Interface swaps in a minibinder against PurS

The target is the bacterial phosphoribosylformylglycinamidine synthase subunit PurS.

Target sequence: MWDVLVEVRLHPGIADPQGSTIERSLPTLGFEVVSNVRVGKAMRFSVEAPDEVAARATVEALSARVLANPVLEETIVTLAAAEPAPA

Starting minibinder, 90 residues: SNPPMPEEDLEFLATYLLDLFLGPVWERQYYLSEIERLLEDYGGVAEAVRRIIEKHRDKFKEEDYEHLERLEEAESAEEIIEVLREVANQ

Structure prediction before any mutation:
């Protein structure tokens, strides 16, 4: 069992409508010194795999096919071995 | 008449369109809703969509080509939205 964190971020240079919406609201809220807001996603889940190589391959396929838009976004996969369920 | 789409909003429209076609299925209704807002605010939207498709043609999959052709033929926001709803719901 593997604990997984997938971070999804827009490639540099891709327009970020959510980031821009946040950034435009900031002066009214008193945060005029903040700029270049970029919004991403983080997802946590578990995967069953015999080793780290298999776990990473499964998560990378899931990320590219389901969790992210590979044309616009990059993903960063972090894996940690989870303790097995008690017998 | 509605004003033409500013360049910044054209870039946002491009991001949303690419996300609708190629991005996560569970986010499609969000992207559709944001596209609808942009199309309601501006004129010349059919030309804007055609420019985006032309600029990014190589990024779309062959399975998208039928919908892209219908978008290229669309003349109104309503026709564009009809096609995009089909994409969002497939």
């Amino acid at each position: 069992m593997w604990d997984v964190l997938v971070e999804v971020r827009l490639h540099p240079g891709i327009a970020d409508p959510q980031g821009s919406t946040i950034e435009r609201s900031l002066p009214t809220l008193g945060f005029e010194v903040v700029s270049n807001v970029r919004v991403g996603k983080a997802m946590r889940f578990s995967v069953e795999a015999p080793d780290e190589v298999a776990a990473r391959a499964t998560v990378e396929a899931l990320s590219a096919r389901v969790l992210a838009n590979p044309v616009l976004e990059e993903t960063i996969v972090t894996l940690a071995a989870a303790e097995p369920a008690p017998a | 008449s509605n004003p033409p789409m500013p360049e910044e909003d054209l870039e946002f429209l491009a991001t949303y369109l690419l996300d609708l076609f190629l991005g996560p299925v569970w986010e499609r209704q969000y992207y559709l809703s944001e596209i609808e807002r942009l199309l309601e605010d501006y004129g010349g939207v059919a030309e804007a969509v055609r420019r985006i498709i032309e600029k990014h043609r190589d990024k779309f999959k062959e399975e998208d080509y039928e919908h892209l052709e219908r978008l290229e033929e669309a003349e109104s926001a309503e026709e564009i939205i009809e096609v995009l709803r089909e994409v969002a719901n497939q």

All structures and effects on binding here are computational predictions, not measurements.

Round 1. L18F/Y30L makes predicted binding far weaker. In the starting design, binder L18 on helix 1 rests against target L72 and hydrogen bonds through its backbone to target N69, while binder Y30 on helix 2 hydrogen bonds to target Q18. The variant has no reliable placement. A ring at 18 may fit poorly, and leucine at 30 lacks the hydroxyl, but the effects cannot be separated. The starting design stays.

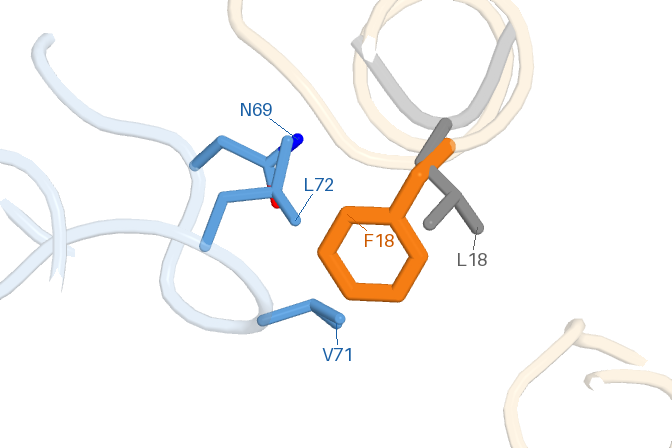
L18F laid onto the earlier pose, with the old side chain gray, the new one orange and target N69, V71 and L72 blue. Dashes in these pictures mark polar contacts in a single prediction; the text goes by what most predictions agree on, which may be fewer bonds.

Round 2. F12N/V25A brings a predicted gain in complex formation. Binder F12 on helix 1 lies across target A15, P17 and S20; the smaller asparagine keeps the P17 contact. Nearby, binder E8 gains a hydrogen bond to target S20 and binder D9 a salt bridge to target R24, so removing the ring may let the helix settle better. Binder position 25 on helix 2 has no lasting contact in either form. Both swaps carry forward.

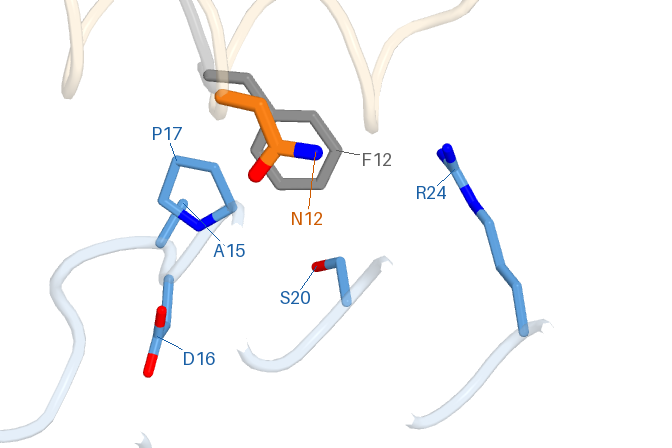
F12N beside target A15, D16, P17, S20 and R24.

Round 3. The computed effect of Y16L/E63R on binding is positive. Leucine at binder position 16 on helix 1 meets target P17 as tyrosine did, suggesting that an aliphatic side chain is enough for the nonpolar proline ring. Binder position 63 on helix 4 stays off the interface, and binder Y30 loses its hydrogen bond to target Q18. These contacts do not explain the gain. Both swaps are kept.

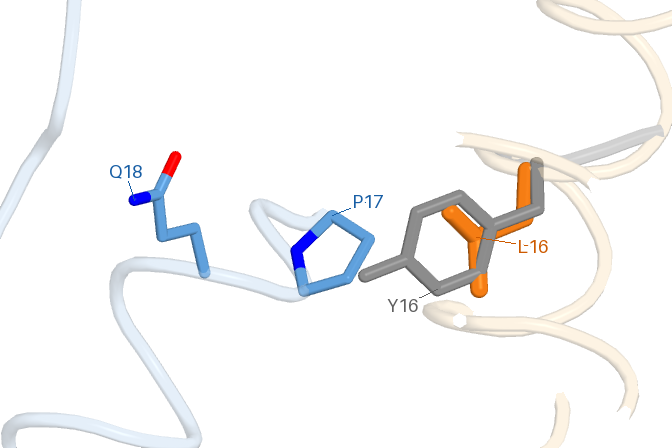
Y16L with target P17 and Q18.

Round 4. N12I/W26L/E27Q makes modelled binding much weaker. In the best design so far, binder N12 hydrogen bonds to target S20; isoleucine touches target A15, D16 and P17 but cannot supply that bond. On helix 2, binder W26 gives up its hydrogen bond to the backbone of target V66, and binder E27 its packing and salt bridge with target K41. Added nonpolar contact apparently fails to repay these combined losses, and the swaps are dropped.

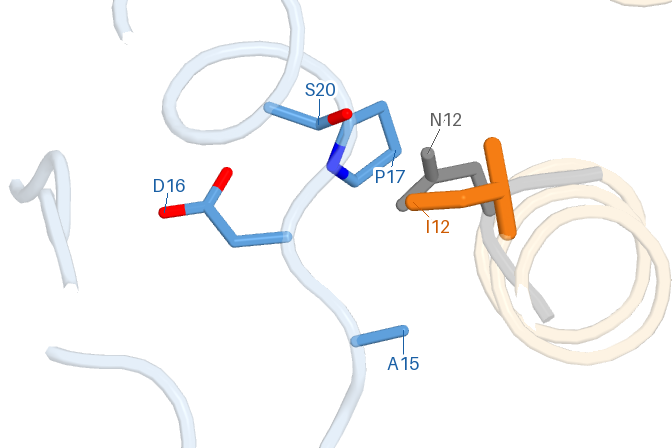
N12I near target A15, D16, P17 and S20.

Round 5. For P6D/L10A/D19N, the predicted consequence for complex formation is a gain. Binder D19 on helix 1 hydrogen bonds to target N69 but sits near target E73, another negative charge. Asparagine keeps the bond and removes the repulsion, a plausible source of the improvement, though it is not tested alone. Binder positions 6 and 10 remain out of steady contact, while binder P24 gains contact with target V66. All three swaps join the best design so far.

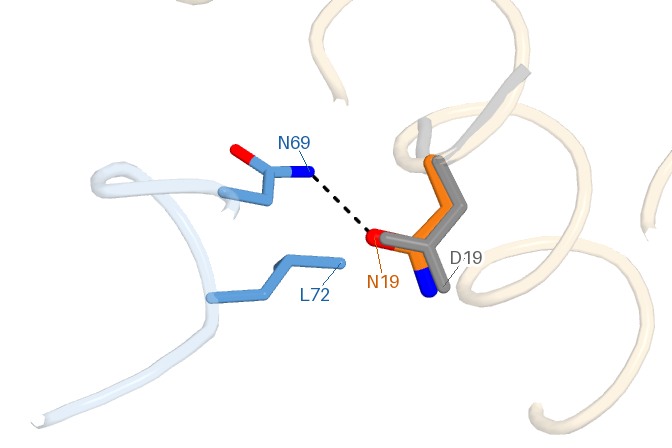
D19N with target N69 and L72.

Round 6. The effect of E8F/E27D on predicted binding is negative. Phenylalanine at binder position 8 on helix 1 lies against target S20 and R24, replacing glutamate's hydrogen bond and salt bridge with simple packing. The shorter binder D27 still pairs with target K41 but no longer packs against it. Binder W26 picks up contacts with target K41 and M43, seemingly too little to compensate. Neither swap is kept.

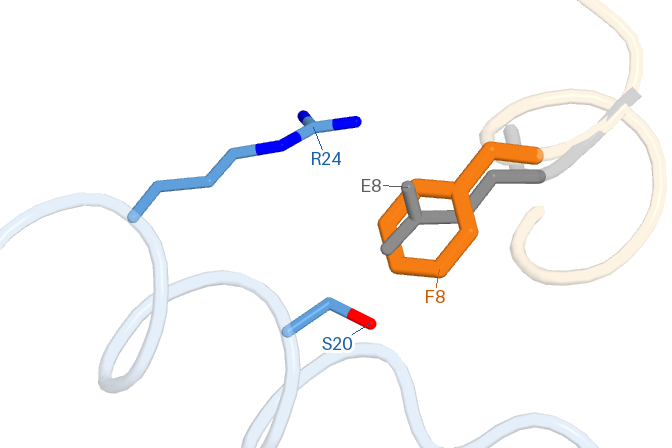
E8F beside target S20 and R24.

Round 7. L16K/Y30I makes computed binding far weaker, and the variant is set aside without a trustworthy pose. Binder L16 had covered target P17, whereas binder Y30 only grazed target Q18. Placing a charge against the proline is therefore the likelier problem, although a beta-branched isoleucine could also disturb helix 2.

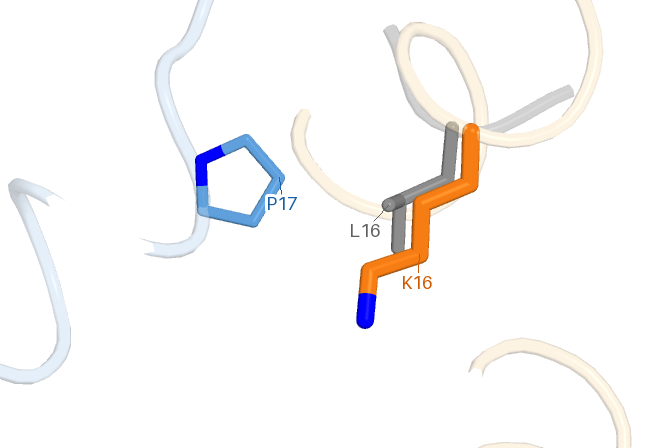
L16K with target P17.

Round 8. D9Y/T15Y/K59Y brings a large predicted loss in complex formation and is discarded. Before the swaps, binder D9 pairs with target R24, binder T15 hydrogen bonds to the backbone of target A15 and touches target P17, and binder K59 on helix 3 leans on target V71. The new complex is too uncertain to read. Tyrosine may be too large where threonine approaches the target backbone, but any of the three could contribute.

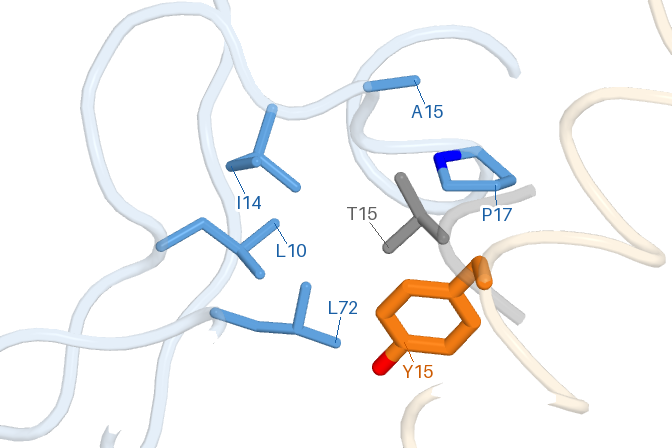
T15Y among target L10, I14, A15, P17 and L72.

Round 9. The modelled effect of D9H/N12H on binding is negative. Binder H12 preserves asparagine's contact with target P17 and its bond to target S20. Binder H9, however, only brushes target R24 where aspartate formed a salt bridge, and binder E8 loses its bond to target S20. The missing negative charge opposite the arginine seems the simplest explanation. The best design so far stands.

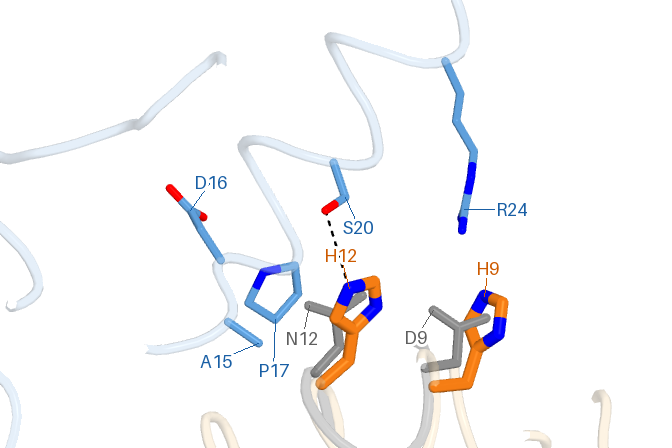
D9H/N12H near target A15, D16, P17, S20 and R24.

Round 10. N19S/A46F makes predicted binding weaker and is not retained. Serine at binder position 19 merely skims target N69 and L72, probably being too short to make asparagine's hydrogen bond to N69. Binder E27 also ends up near the like charge of target E73. Binder position 46 on helix 3 has no steady target contact, though its added bulk could act through the fold.

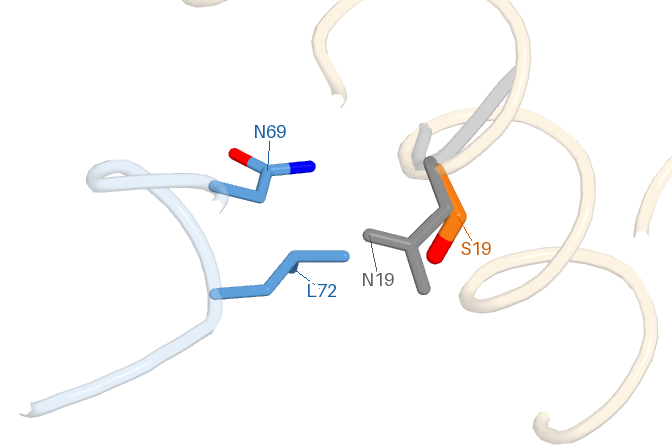
N19S beside target N69 and L72.

Round 11. For E8K/L22G, the computed consequence for complex formation is essentially no difference. Binder K8 loses glutamate's links to target S20 and R24 but finds a salt bridge with target E23, which may offset them. Glycine at binder position 22 on helix 1 gives up leucine's packing against target V71 and just grazes target N69. Binder P24 trades contact with target N69 for target L67. Neither swap is adopted.

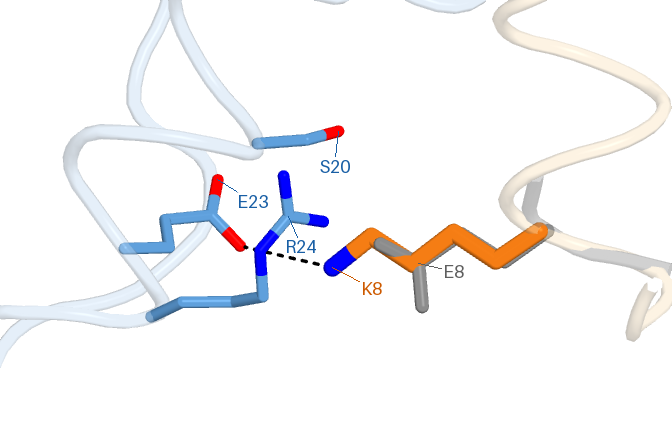
E8K with target S20, E23 and R24.

Round 12. The effect of N12F/W26F/K59E on predicted binding is strongly negative, and no dependable pose emerges. Phenylalanine side chains cannot replace the hydrogen bonds from binder N12 to target S20 or from binder W26 to the backbone of target V66. K59E also reverses a charge beside target V71. The starting design did dock with F12, so that swap alone is unlikely to explain the result. All three are dropped.

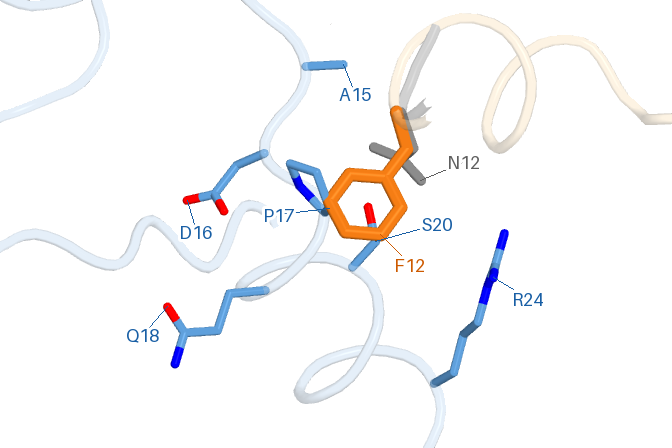
N12F laid onto the earlier pose, with target A15, D16, P17, Q18, S20 and R24.

Round 13. K55R/S76T leaves modelled binding about the same. Binder position 55 on helix 3 and position 76 in a loop have no lasting contact with the target before or after. Conservative swaps outside the interface would be expected to matter little, and these are not carried forward.

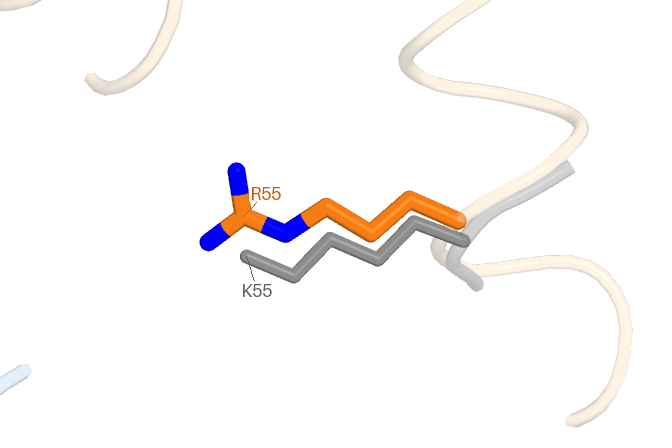
K55R, with no target residue close enough to draw.

Round 14. T15V/L16I brings a large computed loss in complex formation. Valine is about the size of threonine and still touches target A15 and P17, but it lacks the hydroxyl that bonds to the A15 backbone. Binder I16 keeps contact with target P17. The likely cost is a backbone polar group left covered without its partner, although isoleucine's poorer fit to a helix may add to it. Both swaps are rejected.

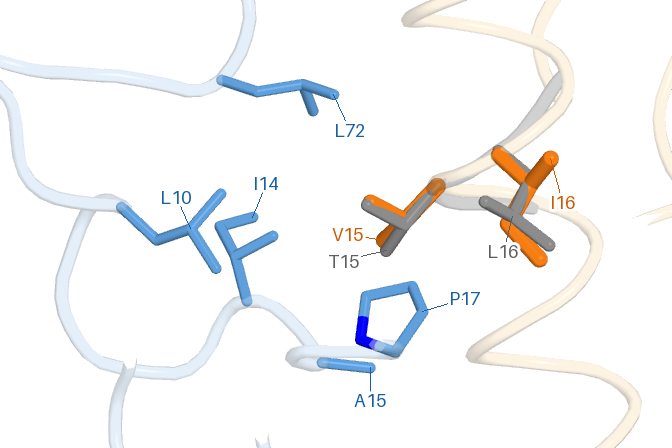
T15V/L16I among target L10, I14, A15, P17 and L72.

Round 15. The predicted effect of L18Y/N19R on binding is strongly negative. Binder L18 and N19 both hydrogen bond to target N69, the former through its backbone, and L18 also meets target L72. The variant cannot be placed with confidence. Two larger side chains may crowd this target loop, outweighing any attraction between arginine and target E73. The best design so far is unchanged.

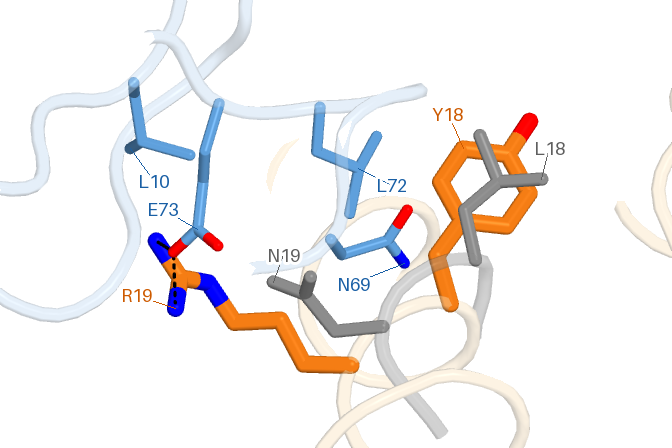
L18Y/N19R near target L10, N69, L72 and E73.

Round 16. L22G/S76T/A77M makes no appreciable difference to predicted binding and is not kept. Binder G22 again loses leucine's contact with target V71, while binder E8 loses its bond to target S20 and binder P24 its contact with target N69. Binder positions 76 and 77 stay off the interface. Together with round 11, this suggests that those three contacts are dispensable.

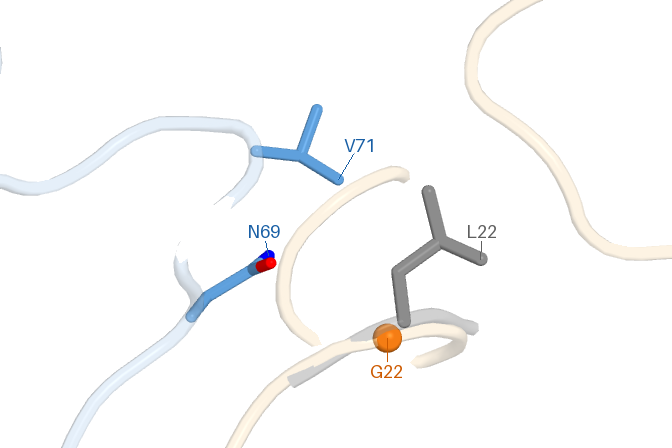
L22G beside target N69 and V71.

Round 17. For E8W/D9Q/N12H, the modelled consequence for complex formation is a large loss. Binder W8 lies against target S20 and R24 without bonding to them, and binder Q9 makes no steady contact, so both salt bridges to R24 disappear. Binder H12 keeps the S20 bond and touches target A15 and P17. Round 9 shares H12, removes only one acid and suffers less, which points to the charge pairing. The swaps are discarded.

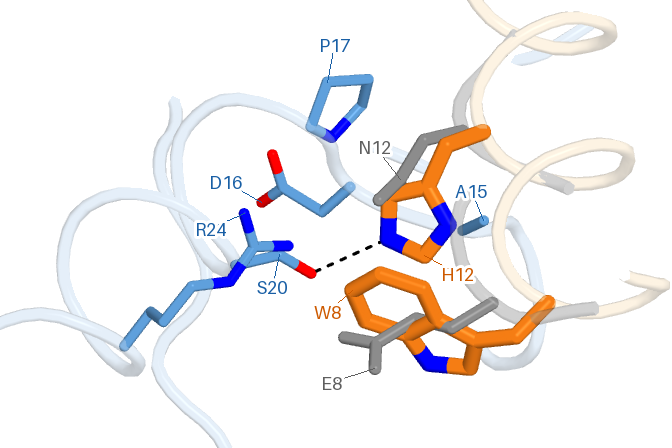
E8W/N12H with target A15, D16, P17, S20 and R24.

Round 18. The effect of L18F/V83I on computed binding is strongly negative. Binder F18 retains the backbone bond to target N69 and the contact with target L72, and binder position 83 on helix 5 stays off the interface. Binder K59 leaves target V71, while binder Y30 regains its bond to target Q18. These modest shifts do not readily explain so large a loss, though the recurrence of L18F from round 1 casts suspicion on the ring. Neither swap is retained.

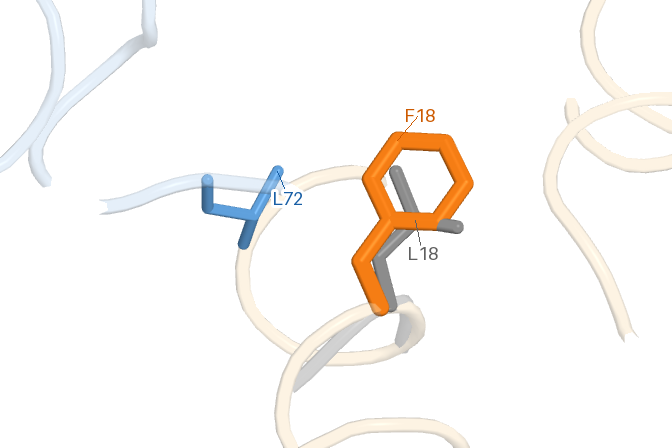
L18F with target L72.

Round 19. N19T/P24W makes predicted binding far weaker. Binder P24, in the loop between helices 1 and 2, nestles against target V66, A68 and N69; tryptophan instead hydrogen bonds to the backbone of target R65, V66 and A68 and contacts the first two. Meanwhile binder T19 only brushes target N69 and L72, and the bonds to N69 from binder positions 18 and 19 both vanish. The new bonds appear a poor trade for that anchor, and the swaps are dropped.

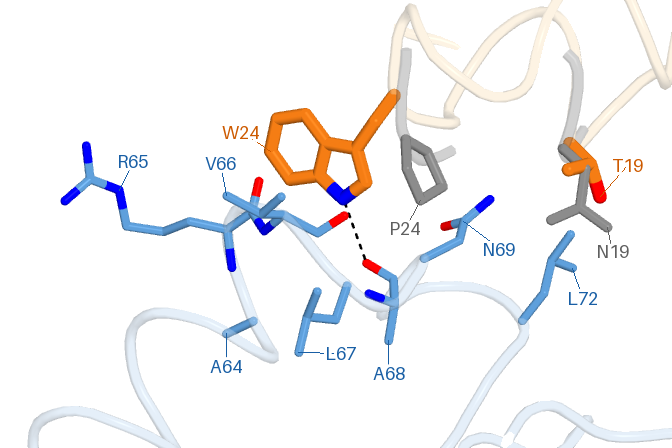
N19T/P24W near target A64, R65, V66, L67, A68, N69 and L72.

The best design overall comes from round 5. It carries P6D/L10A/F12N/Y16L/D19N/V25A/E63R, has a confidently modelled interface and is predicted to bind far better than the start.

Final sequence: SNPPMDEEDAENLATLLLNLFLGPAWERQYYLSEIERLLEDYGGVAEAVRRIIEKHRDKFKERDYEHLERLEEAESAEEIIEVLREVANQ

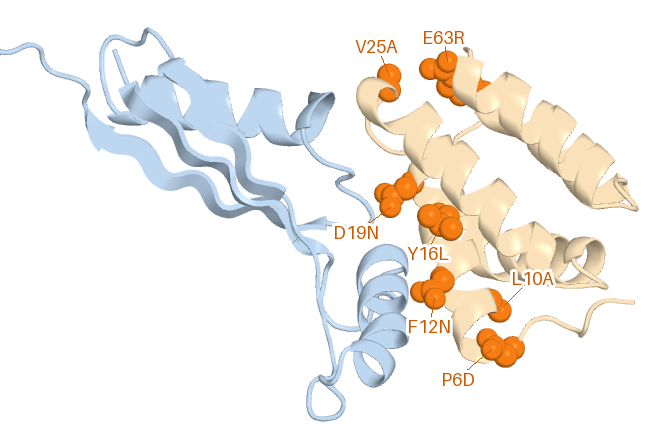
The whole final complex, with the target pale blue, the binder pale orange and side chains that differ from the start as orange spheres.

The predictions favor a binder whose helix 1 offers well-matched polar partners among modest nonpolar side chains. Because every round combines swaps, each preference is an inference. Acids at binder positions 8 and 9 suit target R24, and asparagine at 12 serves target P17 and S20. Threonine at binder position 15 bonds to the backbone of target A15, with leucine at 16 covering target P17. At the target loop holding N69 and L72, the favored binder residues are leucine at 18 and asparagine at 19, which bonds to N69 without repelling target E73. Beyond helix 1, binder P24 fits against target V66, A68 and N69, binder W26 bonds to the V66 backbone, and binder E27 pairs with target K41.

The predictions disfavor variants with aromatic rings at binder positions 8, 15, 18 or 24, lysine at 16, no hydroxyl at 15, or serine, threonine or arginine at 19. Variants that replace binder W26 or strip target R24 of its acidic partners also fare poorly, whereas binder position 22 and outlying positions 55, 76 and 77 appear tolerant. Against this target, extra bulk is not predicted to make up for a lost hydrogen bond or salt bridge.